A methionine lying among leucines and valines on a helical surface was the most distinctive residue of this binding site, which also took in a neighbouring polar loop. The target was an anti-sigma-factor antagonist from Desulfonatronovibrionaceae, and the binder was a nanobody of 126 residues.

Target sequence: MQGEENQLVLKIDQNIVSANAKEIKEKLKESIPQESGTLVVDLGQVDQVDSIGVGVLIATFNSLKKEGKGFKLVNVDDNLYNLFQVMRLNKHFEIEGKN

Starting binder: EVQLLESGGGEVQPGGSLRLSCAASGFTISIYIMSWYRQAPGKQREWVSTIFMDGVTDYAESVKGRFTISRDNAKNTLYLQMSSLRAEDTAVYYCAAYGLYPSRINPGRTDFKEYWGQGTLVTVKP

Predicted starting complex, target first:
Amino acid sequence: MQGEENQLVLKIDQNIVSANAKEIKEKLKESIPQESGTLVVDLGQVDQVDSIGVGVLIATFNSLKKEGKGFKLVNVDDNLYNLFQVMRLNKHFEIEGKN
Amino acid sequence: EVQLLESGGGEVQPGGSLRLSCAASGFTISIYIMSWYRQAPGKQREWVSTIFMDGVTDYAESVKGRFTISRDNAKNTLYLQMSSLRAEDTAVYYCAAYGLYPSRINPGRTDFKEYWGQGTLVTVKP
């Protein structure tokens, strides 16, 4: 499994949408590695992300980037994966599909 | 109703400058990913630049250092400042917006909307 070199894995257990964006933003902030490293966000249970939710992910990435830390999405379902590529989010940070 | 309306195109000499505008109505551009695309005669539409919700920008290699994407949230307007224009920049320029939302038809899926403007023609004289 992943999580070797200074990785912290956070599994999101709800869709990332306007209604819960604040809660998810706080969970992401609390999961930022203290030292150098990468925050790995597991979206295996996430089917839906709206535009506000995309904003949360980008804001988290920018926060980590300013501290020289990595940000990575894993277990992204095929539907979300394709949408993220169309929106060019894969140019901001690494996005891996399921498997 | 969502509309994107480009303006500012025209003829310009090589090395010249133009500023394109894309006025948006029916949604708030600050919470969307906004892009410029262009299509030269006989060619496929190509990506030019993107500005993300957080203000981070990205550019096609062919326009880096010459084009600047920006937005004015108060006017709900996207801009493309073009300078050092070349003949190969001649194209119809399109504004695009991308939004994601939960599918009403398939609750376990995410859909997106892609909004496009009508385009504005930029001609750089030979």

All structures and outcomes here were computed predictions, untested by experiment. Numbering ran sequentially along each chain, without an antibody scheme. Each trial edited the working design, meaning the best binder so far, and only improvements were carried forward.

## Trial 1: Thr110

The binder was changed by Thr110 to Ile. This CDR3 threonine had hydrogen-bonded to the backbone of target Asp47 and Val49, bonded through its own backbone to Asn79, and rested on Leu80 and Leu83. What followed for predicted binding was impairment. No reliable pose emerged, probably because isoleucine was bulkier and had no hydroxyl to offer the target backbone.

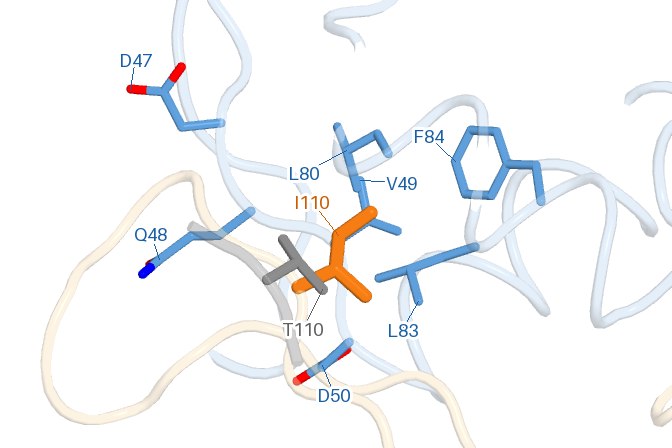
Thr110 to Ile overlaid on the earlier pose near target Asp47, Val49 and Leu83, with the old side chain gray, the new one orange and target residues blue. Throughout, dashed lines are the polar contacts of just the one model drawn; some don't hold up in repeat predictions, and the text doesn't count them.

## Trial 2: Arg109

Arg109 to His altered a binder residue that leaned on target Asn79 and made a backbone hydrogen bond to Gln48. The variant's computed affinity matched the working design's. Histidine kept both contacts, suggesting that neither needed arginine's length or charge.

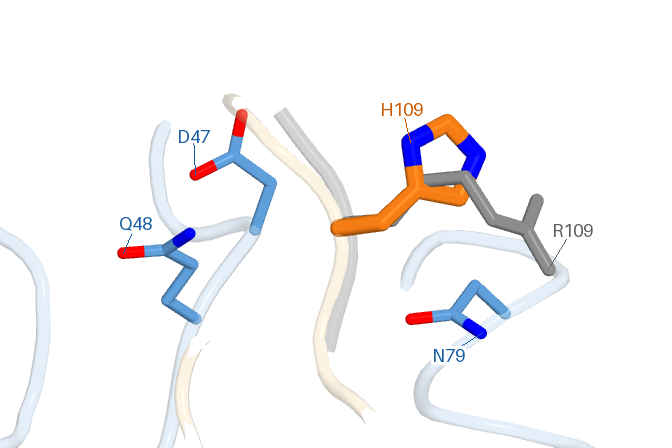
Arg109 to His beside target Asp47, Gln48 and Asn79.

## Trial 3: Ile31 and Leu100

Ile31 to Tyr came with Leu100 to Pro. Binder Ile31 had touched target Ile52, while Leu100 had met target Asp50, Leu83 and Met87 and hydrogen-bonded through its backbone to Ser51. The takeaway was that modelled binding deteriorated. The binder could not be placed with confidence. Proline's lack of a backbone NH was a plausible cause, though the edits were not separated.

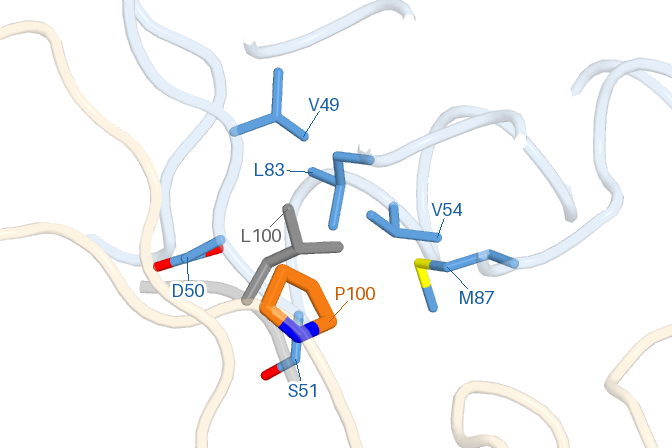
Leu100 to Pro near target Asp50, Ser51, Leu83 and Met87.

## Trial 4: Phe52

Phe52 to Ile removed a CDR2 ring that lay against target Ile58, Arg88, Leu89 and His92. After this edit, predicted affinity held. The isoleucine reached only Ile58 and Leu89, and binder Asp54 lost its hydrogen bond to target Asn62. Covering those hydrophobic residues was apparently enough.

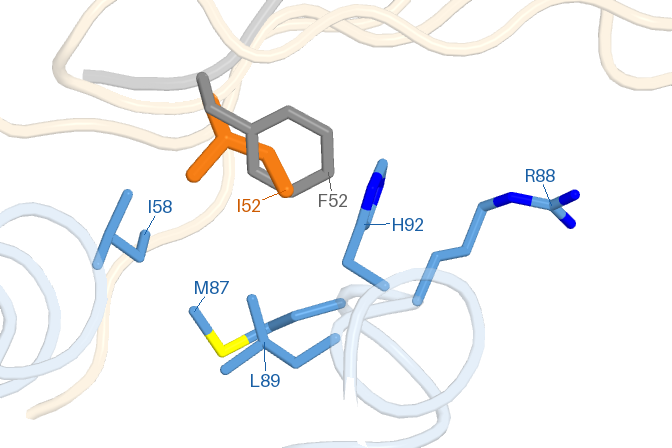
Phe52 to Ile among target Ile58, Arg88, Leu89 and His92.

## Trial 5: Leu100

Leu100 to Arg replaced the binder side chain resting on target Asp50, Leu83 and Met87. I read the prediction as a loss for binding. No dependable pose remained. Despite the nearby aspartate, this largely hydrophobic spot probably could not accommodate a long, charged residue.

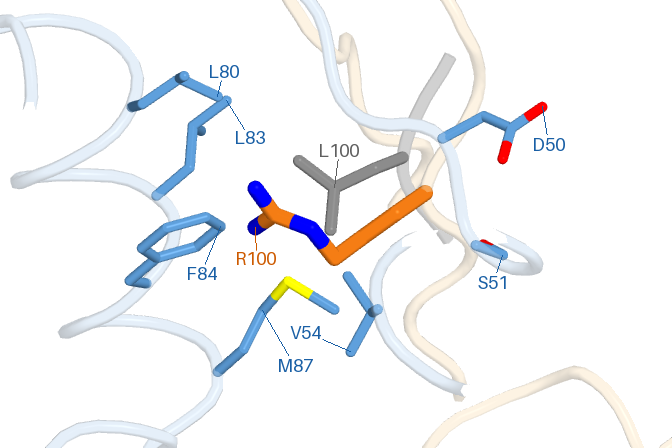
Leu100 to Arg overlaid on the earlier pose near target Asp50, Leu83 and Met87.

## Trial 6: Thr50

The binder was changed by Thr50 to Tyr, at a CDR2 position that only grazed target Arg88. Impaired binding followed in the prediction, and the pose became uncertain. So faint a contact explained little, although the large ring may have crowded its neighbours.

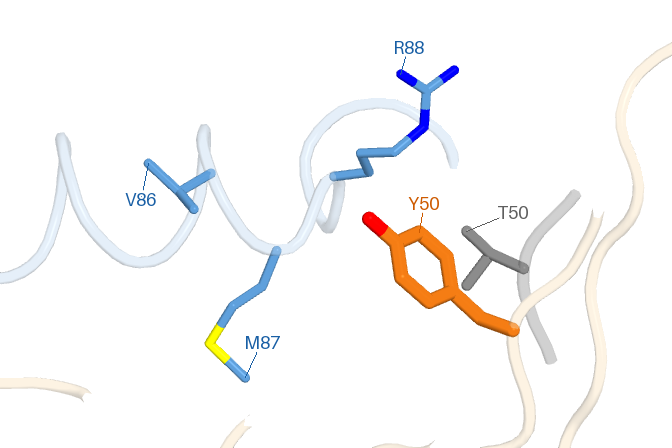
Thr50 to Tyr beside target Val86, Met87 and Arg88.

## Trial 7: Pro102 and Thr110

This variant carried Pro102 to His and Thr110 to His. The proline had rested on target Gln48, and the threonine had bonded to the same loop's backbone. Computed affinity decreased relative to the working design. No clear pose was found. Losing the threonine may have sufficed, as in trial 1, leaving the proline's role unknown.

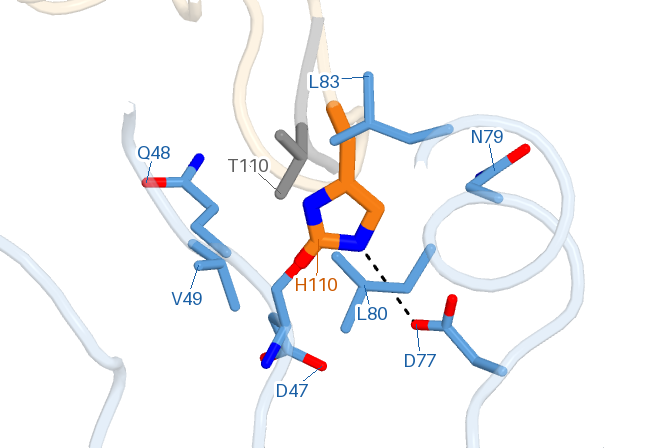
Thr110 to His near target Asp47, Val49, Asn79 and Leu83.

## Trial 8: Ile33

Ile33 to Ser shortened a CDR1 residue that pressed against target Met87. The takeaway was a deterioration in predicted binding. The complex had no trustworthy arrangement, perhaps because a small, polar serine could not cover the methionine.

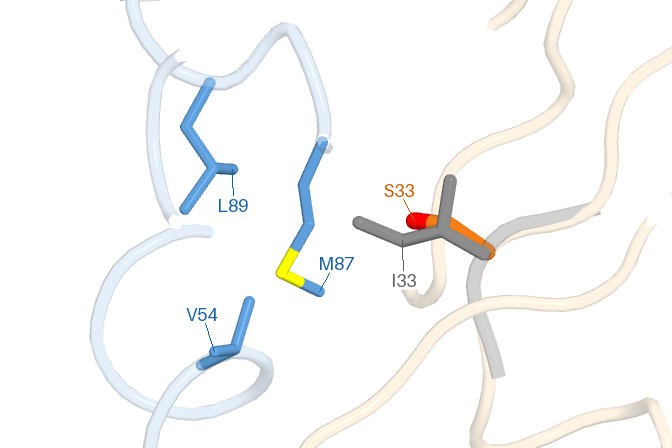
Ile33 to Ser overlaid on the earlier pose near target Val54, Met87 and Leu89.

## Trial 9: Ile31 and Asp58

Ile31 to Leu and Asp58 to Gly changed binder residues that had, respectively, touched target Ile52 and brushed Lys91. As a result, expected affinity decreased. The binder's placement was unresolved, and the old contacts did not reveal which edit was responsible.

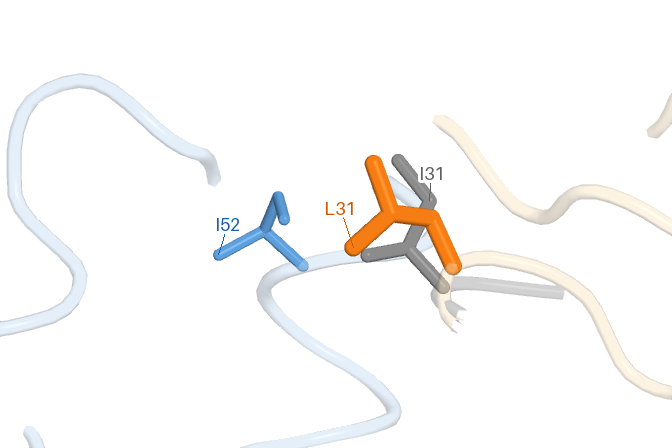
Ile31 to Leu overlaid on the earlier pose beside target Ile52.

## Trial 10: Ile29 and Gly108

Ile29 to Phe was paired with Gly108 to Arg. Binder Ile29 had no lasting target contact, and Gly108 only skimmed target Asp47 and Gln48. As I saw it, this was a large gain for predicted binding, and both edits entered the working design.

Arg108 now lay against target Asp47, and binder Phe112 gained contact with target Met87, while Phe29 still had no steady partner. Arginine plausibly complemented the acidic loop, and phenylalanine may have braced CDR1, but neither could be credited alone.

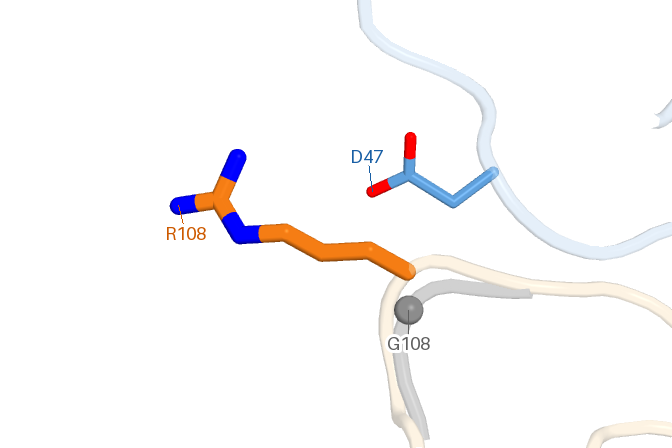
Gly108 to Arg beside target Asp47.

## Trial 11: Met53 and Phe112

The binder was changed by Met53 to Val and Phe112 to Glu. In the working design, the methionine touched target Val54 and Ile58, and the ring covered Leu83, Val86 and Met87. What followed was no net effect on modelled binding. Val53 had no steady contact, Glu112 kept only Leu83, and binder Tyr98 picked up target Val86. The lost packing was perhaps dispensable, or the effects offset each other.

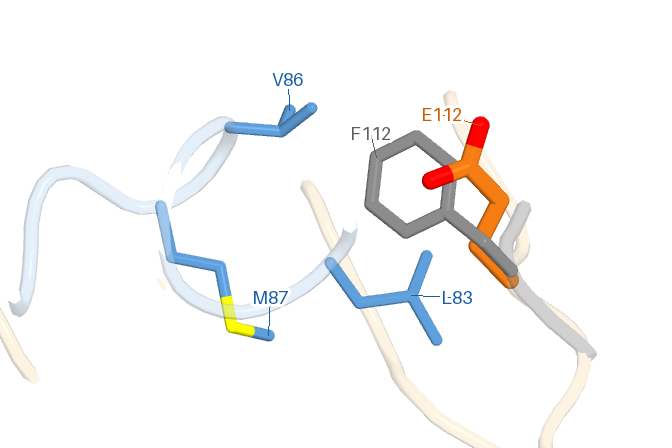
Phe112 to Glu near target Leu83, Val86 and Met87.

## Trial 12: Phe52 and Met53

This variant combined Phe52 to His with Met53 to Val. The ring had been contacting target Arg88, Leu89 and His92, and the methionine Val54 and Ile58. Predicted affinity fell below the working design's. His52 met only target Ile58, Val53 scarcely reached Ser51, and binder Phe112 lost Met87. Thinning the hydrophobic cover at adjacent positions may have cost too much.

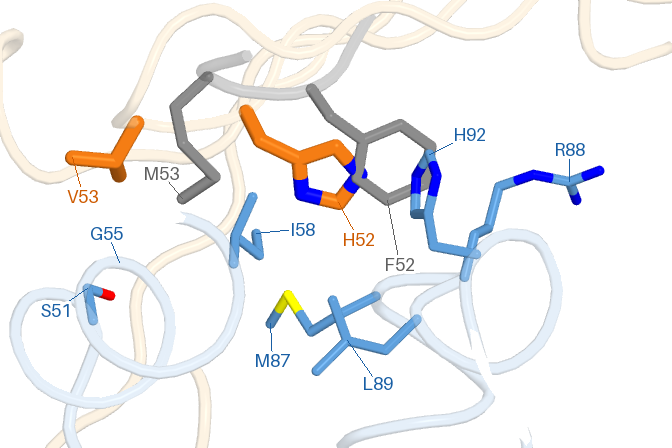
Phe52 to His and Met53 to Val near target Ser51, Ile58, Leu89 and His92.

## Trial 13: Met53 and Thr110

Met53 to Val and Thr110 to Ile altered the binder's contact with target Val54 and Ile58 and its link to the backbone of Asp47 and Val49. The takeaway was that computed binding deteriorated sharply. No credible pose survived. The result echoed trial 1, though the valine may have added to the damage.

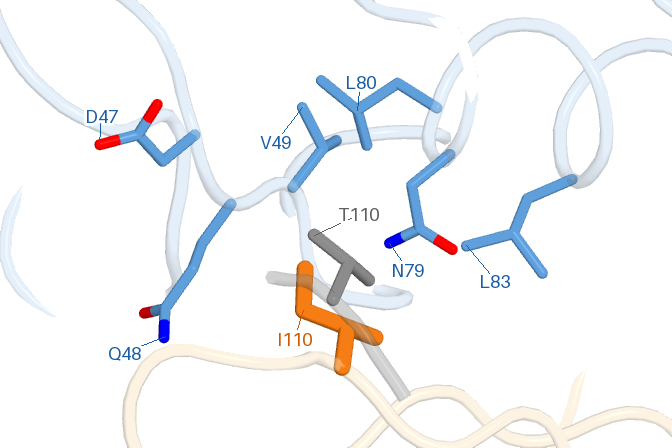
Thr110 to Ile near target Asp47, Val49, Asn79 and Leu83.

## Trial 14: Phe112

Phe112 to Val trimmed the CDR3 side chain spanning target Leu83, Val86 and Met87. As a result, predicted affinity increased, and the edit was kept. Valine touched only Leu83, so the contacts did not explain the gain. A compact side chain may simply have fitted more easily against the helix.

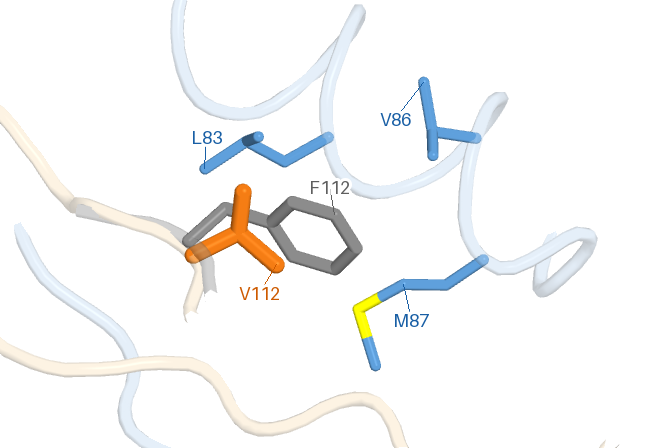
Phe112 to Val beside target Leu83, Val86 and Met87.

## Trial 15: Met53 and Asp54

Met53 to Val came with Asp54 to Gly. Binder Met53 had rested on target Val54 and Ile58, while binder Asp54 had touched target Ile58 and His92 and hydrogen-bonded to Asn62 and His92. To my eye, the pair was a gain for modelled binding, and both were carried forward.

The pose shifted. Val53 settled against target Ser51 and Ile52, and Gly54 made no lasting contact. Binder Ile31 gained a backbone hydrogen bond to target Ser51, and Ile33 reached target Ser51 and Val54. Meanwhile, binder Phe52 left target Arg88 and His92, and binder Val56 also left His92. Glycine's flexibility may have let CDR2 reseat, but that edit was never tried alone.

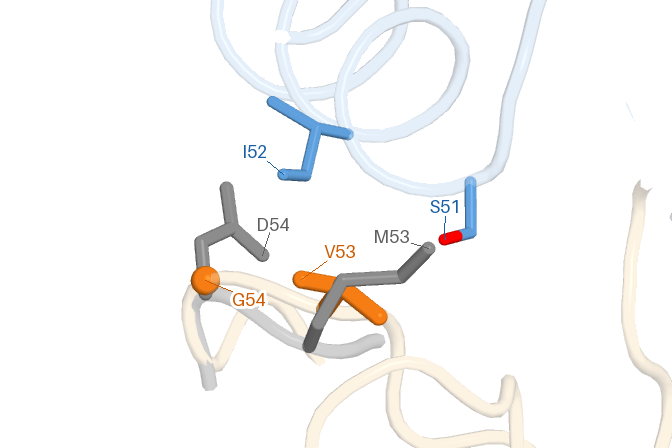
Met53 to Val and Asp54 to Gly near target Ser51 and Ile52, with the old binder overlaid on the new pose.

## Trial 16: Arg108

The binder was changed by Arg108 to Lys, where arginine had formed a salt bridge with target Asp47. No net effect on predicted binding followed, so arginine stayed. Lysine touched Asp47 without the bridge, suggesting that a long, positive side chain nearby was sufficient.

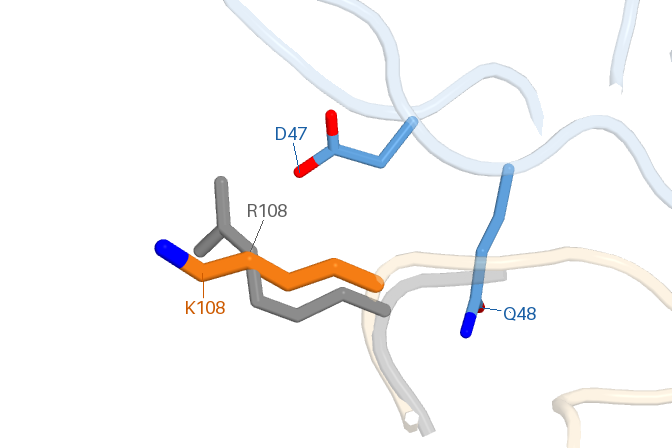
Arg108 to Lys beside target Asp47 and Gln48.

## Trial 17: Ile31

This variant carried Ile31 to Tyr, at a binder position whose only contact was now a backbone hydrogen bond to target Ser51. Computed affinity increased relative to the working design, and the edit was retained. Tyrosine kept that bond and spread over target Asp50, Ser51 and Ile52, while binder Leu100 regained its backbone bonds to Ser51. The broad ring probably steadied this region, which also pointed to proline as the likelier problem in trial 3.

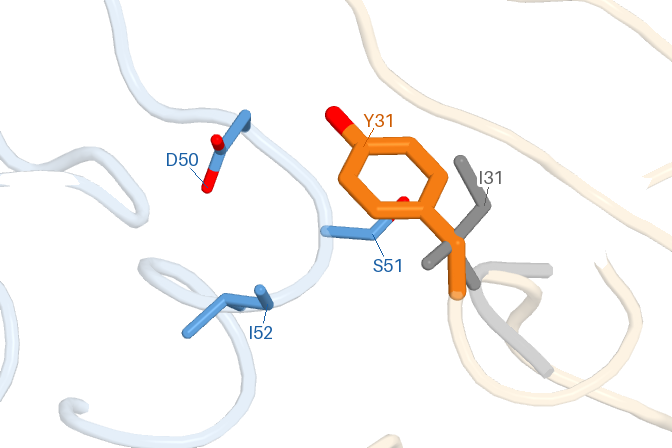
Ile31 to Tyr beside target Asp50, Ser51 and Ile52.

## Trial 18: Tyr31 and Thr110

Tyr31 to Leu accompanied Thr110 to Trp. The tyrosine had covered target Asp50 through Ile52, and the threonine had bonded to Val49 and Asn79 and touched Leu83. The takeaway was a steep deterioration in expected binding. No convincing pose emerged. Tryptophan was probably too large for the threonine's niche, and losing the tyrosine may have compounded this.

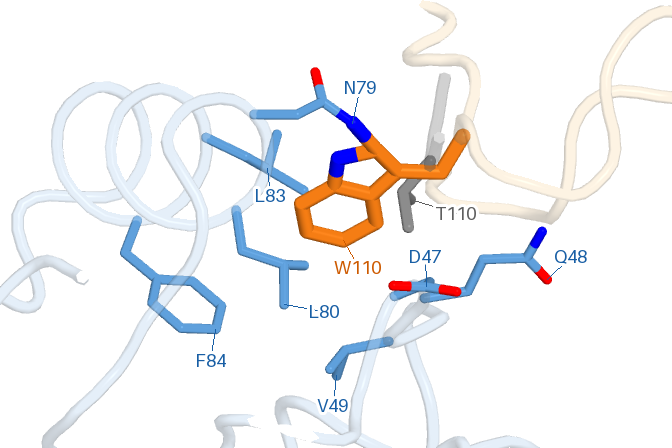
Thr110 to Trp near target Val49, Asn79, Leu80 and Leu83.

## What the predictions favored

The best design overall came from trial 17, with a confidently modelled interface and far better predicted binding than the start. It carried Ile29 to Phe, Ile31 to Tyr, Met53 to Val, Asp54 to Gly, Gly108 to Arg and Phe112 to Val.

Final binder: EVQLLESGGGEVQPGGSLRLSCAASGFTFSYYIMSWYRQAPGKQREWVSTIFVGGVTDYAESVKGRFTISRDNAKNTLYLQMSSLRAEDTAVYYCAAYGLYPSRINPRRTDVKEYWGQGTLVTVKP

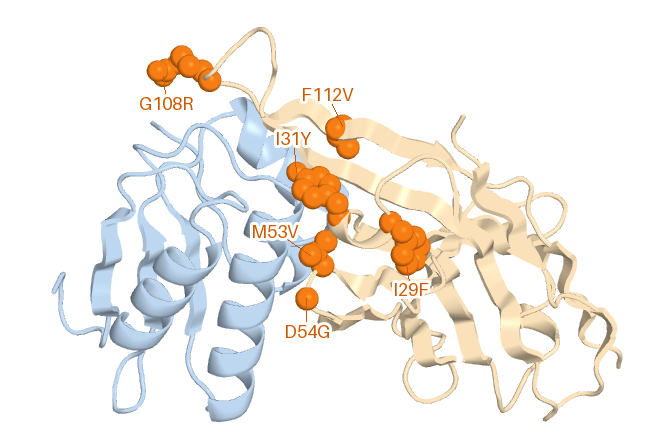
The final complex, with the target pale blue, the binder pale orange and side chains that differ from the start as orange spheres.

Along the target's polar stretch from Asp47 to Ser51, the predictions favored hydrogen bonds involving backbone atoms, supported by close packing. On the binder, that meant a small, hydroxyl-bearing threonine at 110, a hydrophobic leucine with a free backbone NH at 100, and tyrosine at 31. Either arginine or lysine served at 108, facing target Asp47.

Over the hydrophobic helices, they favored nonpolar binder side chains: isoleucine at 33 against target Met87, phenylalanine or isoleucine at 52 against target Ile58 and Leu89, and a compact valine at 112 against target Leu83. Binder Val53 was favored only in the variant that also carried Gly54.

The binder edits to avoid were bulkier replacements for Thr110, arginine and probably proline at 100, serine at 33, and tyrosine at 50. More contact was not always better, since smaller side chains featured in some of the predicted gains.